A glutamate in the middle of an acidic loop is the landmark of this site on the target, an Ig-like domain-containing protein from jawed vertebrates. Beside the loop lie strands bearing leucine, valine and phenylalanine side chains.

Target sequence: MSSTAPPPVGCSIIISDPQVQEAAIRIQASYRGHRSRSELRSRGPPRLLEDLLDVVLVEGSAARLWCRVSAFPDPFIVWSKDGVALQDSHKHRYVFEDPDVVALVVRDGDLSDLGRYMVTIKNAFGETQGSACILVEVPAKVSKGPESLRSKRGCTVTLKAEVSGEPPPLVAWLKDGDDIEEDERVFFDVGDTSSILTIKSVQPQDSGRYEVFVENHLGTDQSFARLDVF

Starting binder, a 75-residue minibinder: MIIKGEDYEFKIEIVRENEENVKVQYILIILDTGKKYQKLKKIKKKEYEENKDKIIEKLIKKLKIALKRYKEAKQ

Here is the predicted structure of the unmutated complex.
């Protein structure tokens, strides 16, 4: 039996690459077992019947990029992220579904999964590609809460929280369960990854239990600190 | 509601409400950088309905103060 035919000029793929070989072997075996005779009879370059679409991946969850492909002879399939080939693995699982769906499942999502993903589909007659982005969302969280502190009256005090989330969270500060009444003396700022409550000229009645609260559509979080003014 | 300035916007909206509470976001947007400073206030629904105009006036005032601090830091 002859080996695989060499690709056309200008469509070189390094077949000996272990990532390419591992992915290609899985795809070819699956494709032979599930191929529809009526849709895959004609020899020719691969064609995308349905393109990839961007997907949202929530932290800790899985996302599925998929397309539909017509290809005969059986193609190589390689997924890549930002130009780097992905091995079939627990993290980046290659999936083939009857009769013509090619998918990548990205598991255990986190912010590093943000990027442009590409599927490359090649046989002896040519190649095609699809691309889409994975957009990562993260529940709102207080990654580092404010620290409890004591201060003499008359000083300026700050309570700082580090916050995270995608989309960026909404932030509130509370004292003893009530929203802070902001003015020129007591106010908070919200930055990209932090929020700072400032209390100028602290007074003994500023003592209490302070809370930072964060929220996006994926969740909420909070953290507490005690301020004692003497 | 949106209040537009030459180099900024203030935005005040209800983002969620239920039988007990209204959650209002109030946002300072810096137009030349696109940065947004997003704050949330949770208000009892009865209090909001009884004092809506005053609450909104207070939130606008807070945003004006935030804008002033931003401009002073940028000097």
């Amino acid at each position: 039996m002859s080996s695989t035919a060499p690709p056309p000029v200008g469509c070189s793929i390094i077949i000996s690459d272990p990532q390419v070989q591992e992915a290609a072997i899985r795809i070819q075996a699956s494709y032979r077992g599930h191929r529809s005779r009526s849709e895959l009879r004609s020899r020719g370059p691969p064609r995308l019947l349905e393109d990839l679409l961007d997907v949202v991946l929530v932290e800790g969850s899985a996302a599925r990029l998929w397309c539909r492909v017509s290809a005969f002879p059986d193609p190589f399939i390689v997924w890549s992220k930002d130009g780097v080939a992905l091995q079939d693995s627990h993290k980046h699982r290659y999936v083939f579904e009857d009769p013509d769906v090619v998918a990548l499942v990205v598991r255990d999502g986190d912010l590093s999964d943000l990027g442009r993903y590409m599927v490359t589909i090649k046989n002896a007659f040519g190649e095609t590609q699809g691309s889409a982005c994975i957009l990562v969302e993260v529940p709102a969280k207080v990654s580092k809460g404010p620290e409890s502190l004591r201060s003499k009256r008359g000083c300026t005090v700050t309570l700082k929280a580090e916050v995270s989330g995608e989309p960026p969270p909404l932030v509130a500060w509370l004292k003893d369960g009530d929203d802070i009444e902001e003015d020129e003396r007591v106010f908070f700022d919200v930055g990209d990854t932090s929020s700072i409550l400032t209390i100028k000229s602290v007074q003994p009645q500023d003592s209490g239990r302070y809370e930072v609260f964060v929220e996006n559509h994926l969740g909420t979080d909070q953290s507490f600190a005690r301020l004692d003014v003497f | 509601m949106i209040i537009k300035g030459e180099d900024y916007e203030f935005k005040i909206e209800i983002v969620r409400e239920n039988e007990e509470n209204v959650k209002v976001q109030y946002i300072l947007i810096i137009l030349d950088t696109g940065k947004k400073y997003q704050k949330l206030k949770k208000i009892k629904k009865k209090e909001y309905e009884e004092n809506k105009d005053k609450i909104i006036e207070k939130l606008i005032k807070k945003l004006k103060i935030a804008l002033k601090r931003y401009k002073e830091a940028k000097q």

That glutamate is the target's Glu182. The starting binder laid its fourth strand against target Leu170 and Val171, with its third strand and its helix contributing on either side. Every structure and outcome here was computed, and no binding was measured. Mutations always refer to the binder, and each variant was compared with the baseline, the best design up to that point.

## Variant 1: K39Q

Binder Lys39, on the fourth strand, formed a salt bridge with target Glu182, packed against Phe188 and hydrogen-bonded to its backbone. The glutamine variant scored below the baseline. It could not be placed reliably on the target, perhaps because a neutral amide cannot replace the ion pair.

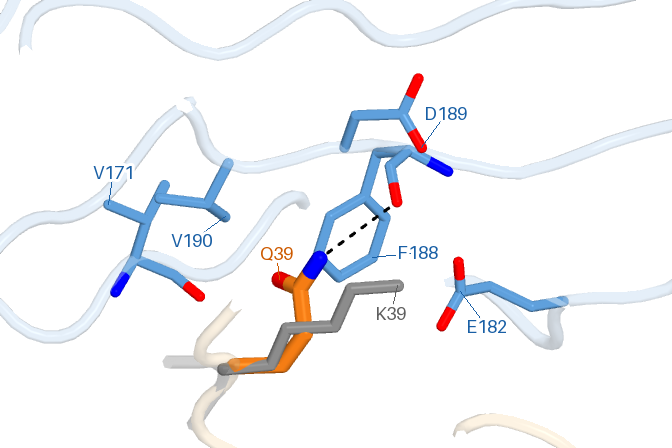
K39Q near target Glu182 and Phe188, with the old side chain gray, the new one orange and target residues blue. Here and below, any dashes link polar atoms that lie close in one sampled model; a bond that most other predictions lack is treated as absent in the text.

## Variant 2: Q38Y

Next door, binder Gln38 rested against target Leu170. Tyrosine scored below it and left the binding mode uncertain. The ring may be too bulky for this spot.

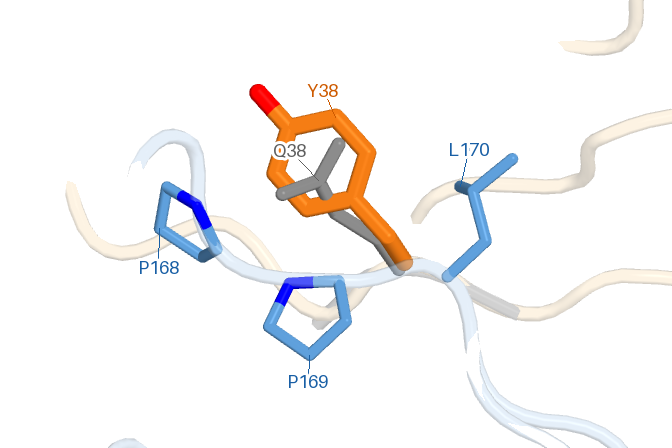
Q38Y beside target Pro168, Pro169 and Leu170.

## Variant 3: K42E

Further along the strand, binder Lys42 hydrogen-bonded through its backbone to target Asp179. Reversing its charge gave a score below the baseline. No dependable complex emerged, plausibly because the acidic loop repelled the added carboxylate.

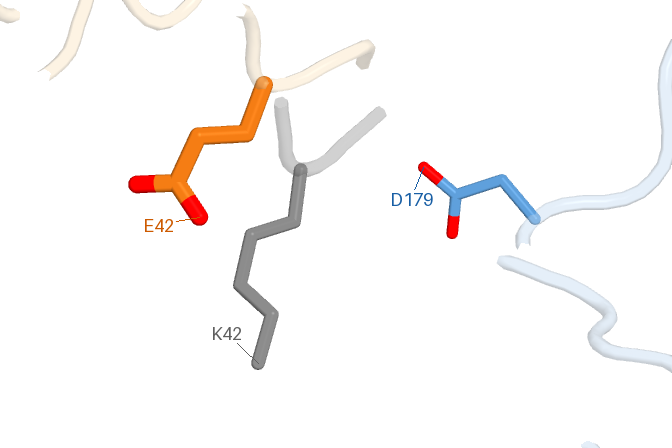
K42E beside target Asp179.

## Variant 4: Y26K

From the binder's third strand, Tyr26 hydrogen-bonded to target Glu182. With lysine there, the design scored below the baseline and had no convincing placement. Although its charge suits a glutamate, a flexible lysine may not reproduce the ring's positioning or packing.

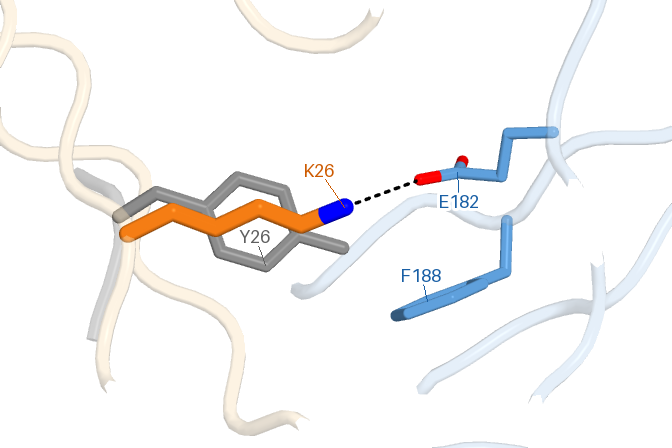
Y26K near target Glu182 and Phe188.

## Variant 5: Y37L

Binder Tyr37, on the fourth strand, only grazed target Val190. Leucine scored below the baseline, and the docking became unreliable. So faint a contact does not explain the loss.

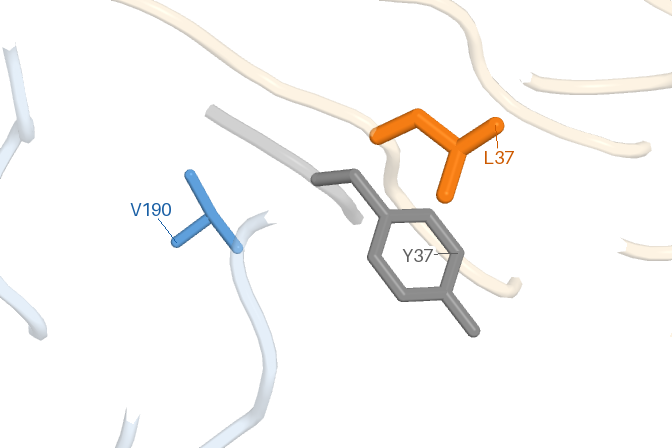
Y37L beside target Val190.

## Variant 6: K42I

Lys42, with its backbone bond to target Asp179, was changed to isoleucine. This variant scored above the starting design and became the baseline. The bond persisted, and binder Lys35 gained a salt bridge with target Asp192. A β-branched residue may steady the strand without bringing glutamate's repulsion.

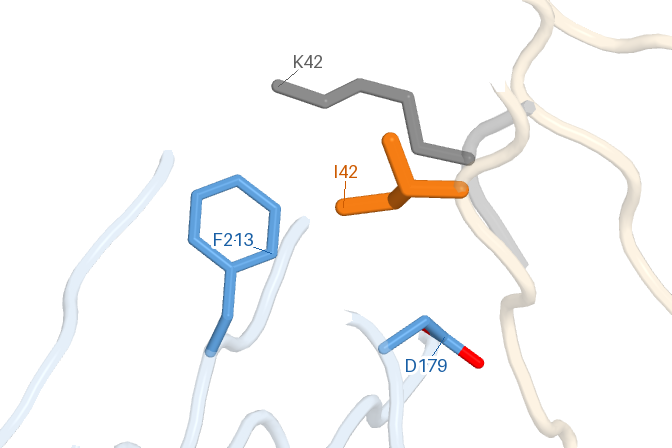
K42I near target Asp179 and Phe213.

## Variant 7: I65V

Ile65, in the binder's helix, had no consistent contact with the target. Valine scored about level with it and was not kept. The smaller side chain just brushed target Glu184, apparently to little effect.

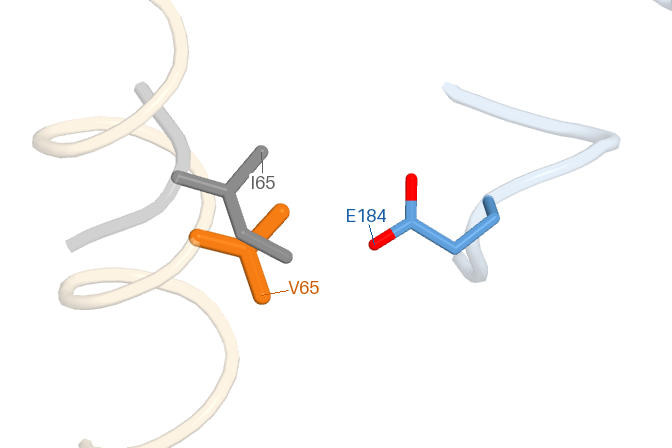
I65V beside target Glu184.

## Variant 8: K58R

Also in the helix, Lys58 paired with target Glu181. Swapping in arginine left the score essentially unchanged, so the baseline stood. The salt bridge remained, suggesting that either cation serves.

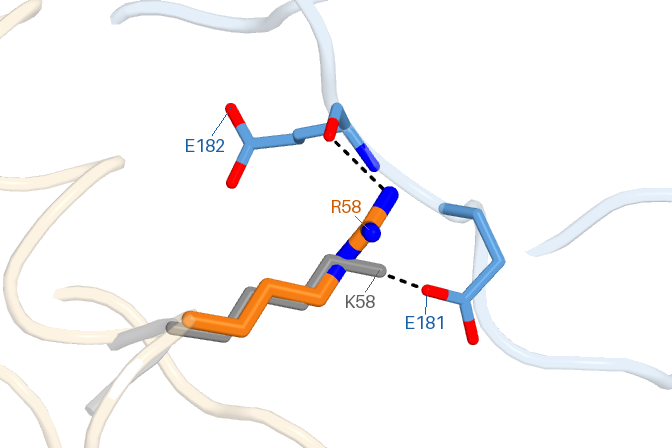
K58R near target Glu181 and Glu182.

## Variant 9: K62Q

Binder Lys62, a helical turn away, packed against target Glu182 without forming a salt bridge. Glutamine scored above the baseline and was carried forward. It kept that packing, while binder Lys41 settled against target Asp179 and hydrogen-bonded to the Ile180 backbone. Shedding an unpaired charge may have let neighboring lysines sit more comfortably.

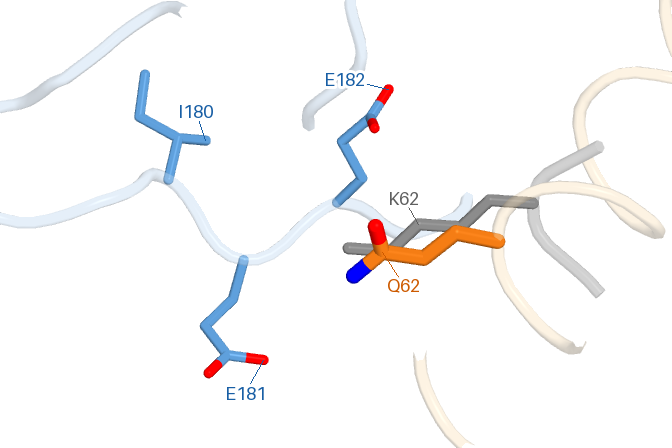
K62Q beside target Ile180, Glu181 and Glu182.

## Variant 10: K39L

Binder Lys39 still engaged target Glu182 and Phe188, and now also touched Val190. The leucine variant fell far below the baseline. It lacked a trustworthy pose, probably because a hydrocarbon side chain can supply neither the salt bridge nor the hydrogen bond.

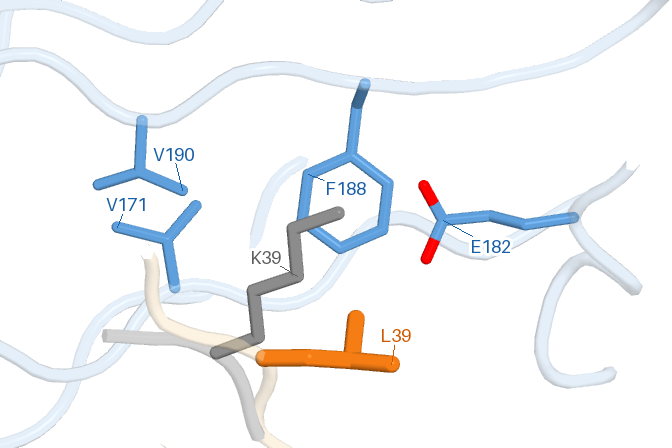
K39L, laid onto the earlier design's pose, near target Glu182, Phe188 and Val190.

## Variant 11: K41Q

Binder Lys41 lay against target Asp179 and bonded to the Ile180 backbone. Glutamine scored below the baseline. It kept the packing but lost the hydrogen bond, although binder Lys68 picked up a salt bridge with target Glu184. The acidic loop seems to prefer a long, positive donor here.

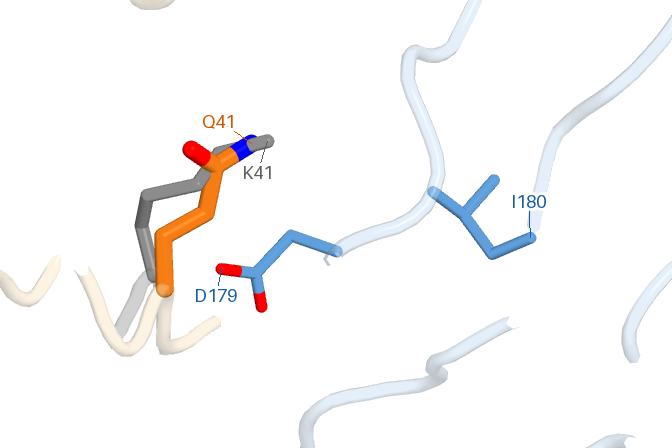
K41Q beside target Asp179 and Ile180.

## Variant 12: L40W

Binder Leu40 packed on target Leu170 and Phe213 and paired backbone to backbone with Val171. Tryptophan dropped the score far below the baseline, and no credible complex was predicted. The indole was probably too large to fit while the strands stayed paired.

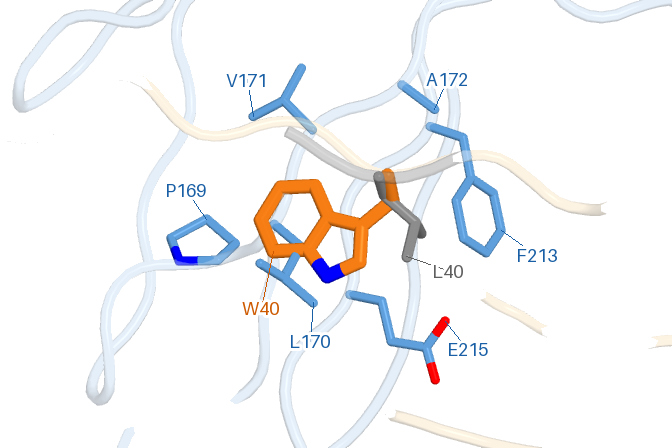
L40W, laid onto the earlier design's pose, near target Leu170, Val171 and Phe213.

## Variant 13: Q38N

In this baseline, binder Gln38 both touched target Leu170 and made a backbone hydrogen bond with Val171. Asparagine scored above it and was adopted. Both interactions survived, while the backbone bond from binder Ile42 to target Asp179 lapsed. A shorter amide may fit more easily, though the contacts do not explain the gain.

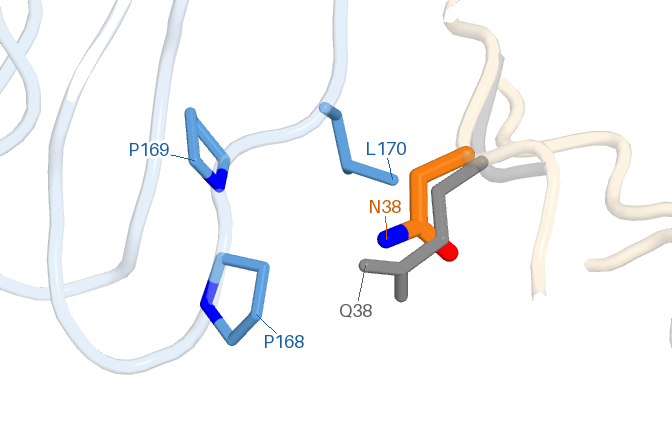
Q38N beside target Pro168, Pro169 and Leu170.

## Variant 14: N38P

The new Asn38, against target Leu170 and paired with Val171, was replaced by proline. The result scored below the baseline despite retaining both contacts. Proline's constrained backbone and missing amide hydrogen may have strained the binder's strand.

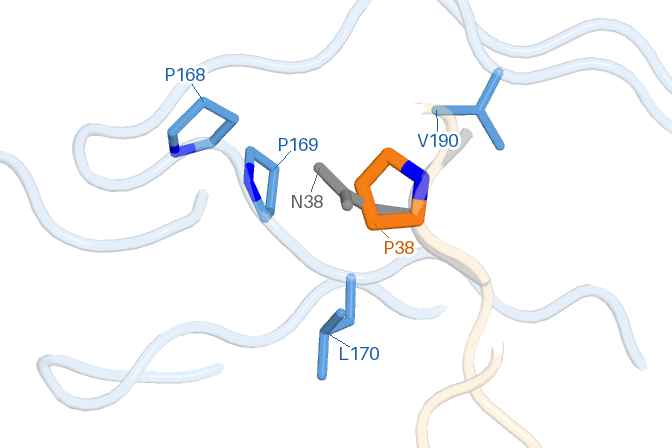
N38P near target Pro168, Pro169, Leu170 and Val190.

## Variant 15: L40F

Binder Leu40, still touching target Leu170 and Phe213 and bonded to Val171, was changed to phenylalanine. This scored far below the baseline, with no reliable docking. Taken with tryptophan, it suggests too little room for an aromatic ring.

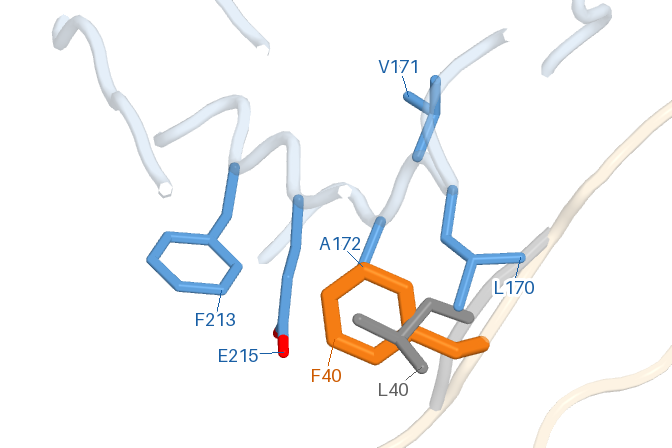
L40F near target Leu170, Val171, Ala172 and Phe213.

## Variant 16: K23H

Lys23, on the binder's third strand, packed against target Glu215 and formed a salt bridge with it. Histidine scored about the same, and lysine stayed. The ring hydrogen-bonded to Glu215 and leaned on Phe213, which seems to have been an even trade.

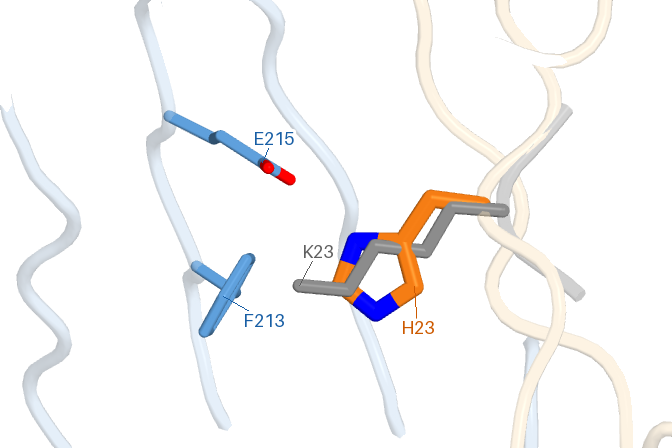
K23H beside target Phe213 and Glu215.

## Variant 17: I65M

By now binder Ile65 touched target Asp183. Methionine scored above the baseline and replaced it. The longer side chain packed on both Asp183 and Glu184, a reach that may explain why it helped where valine did not. Binder Ile42 regained its bond to target Asp179 and Arg69 its salt bridge with Asp189, while Lys41 lost its bond to Ile180.

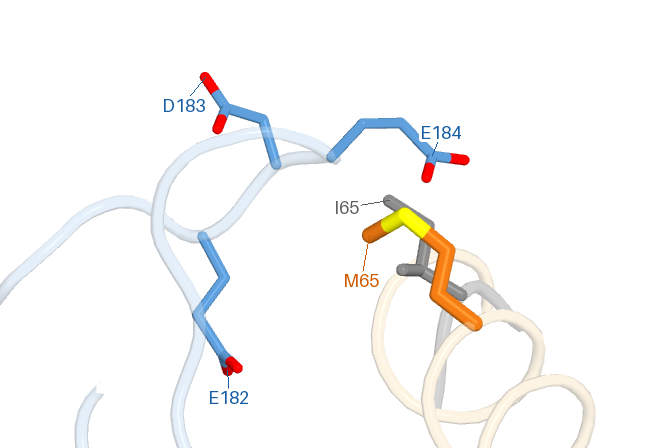
I65M beside target Glu182, Asp183 and Glu184.

## Variant 18: K39Y

Binder Lys39, bridging target Glu182 and the Phe188 backbone, was changed to tyrosine. The variant scored below the baseline. The ring packed on target Phe188, Asp189 and Val190 but made neither polar interaction. Elsewhere, binder Lys35 paired with target Asp192, Asn38 and Lys41 bonded to the Pro168 and Ile180 backbones respectively, and Ile42 let go of Asp179. These extra contacts apparently could not make up for the lysine.

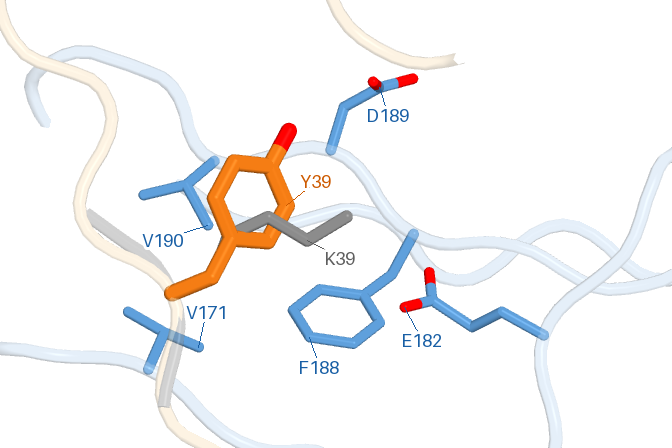
K39Y near target Glu182, Phe188, Asp189 and Val190.

## What the target asks of a binder

The best design was variant 17, carrying Q38N, K42I, K62Q and I65M. It scored far above the start, with a confidently predicted interface.

Final sequence: MIIKGEDYEFKIEIVRENEENVKVQYILIILDTGKKYNKLKIIKKKEYEENKDKIIEKLIKQLKMALKRYKEAKQ

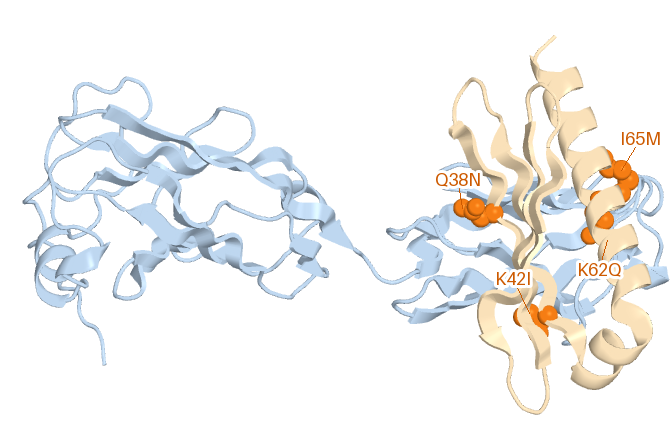
The final complex, with the target pale blue, the binder pale orange and side chains that differ from the start as orange spheres.

The predictions favored a binder strand paired with target Val171, with leucine at binder position 40 packing on Leu170, Ala172 and Phe213. They favored lysine at 39 to link target Glu182 with the Phe188 backbone, lysine at 41 facing Asp179 and Glu181, and tyrosines at 26 and 37. Asparagine suited position 38, and isoleucine suited 42, where it finally touched target Phe213.

Along the binder's helix, the predictions preferred neutral glutamine at 62 and a long methionine at 65. Binder Arg16 and Arg69 supplied flanking salt bridges to target Glu215 and Asp189, though neither was varied, and positions 23 and 58 tolerated the swaps tried. The changes to avoid, on these predictions, were aromatic rings at 38 or 40, proline at 38, an acid at 42, and loss of the positive charge at 39 or 41.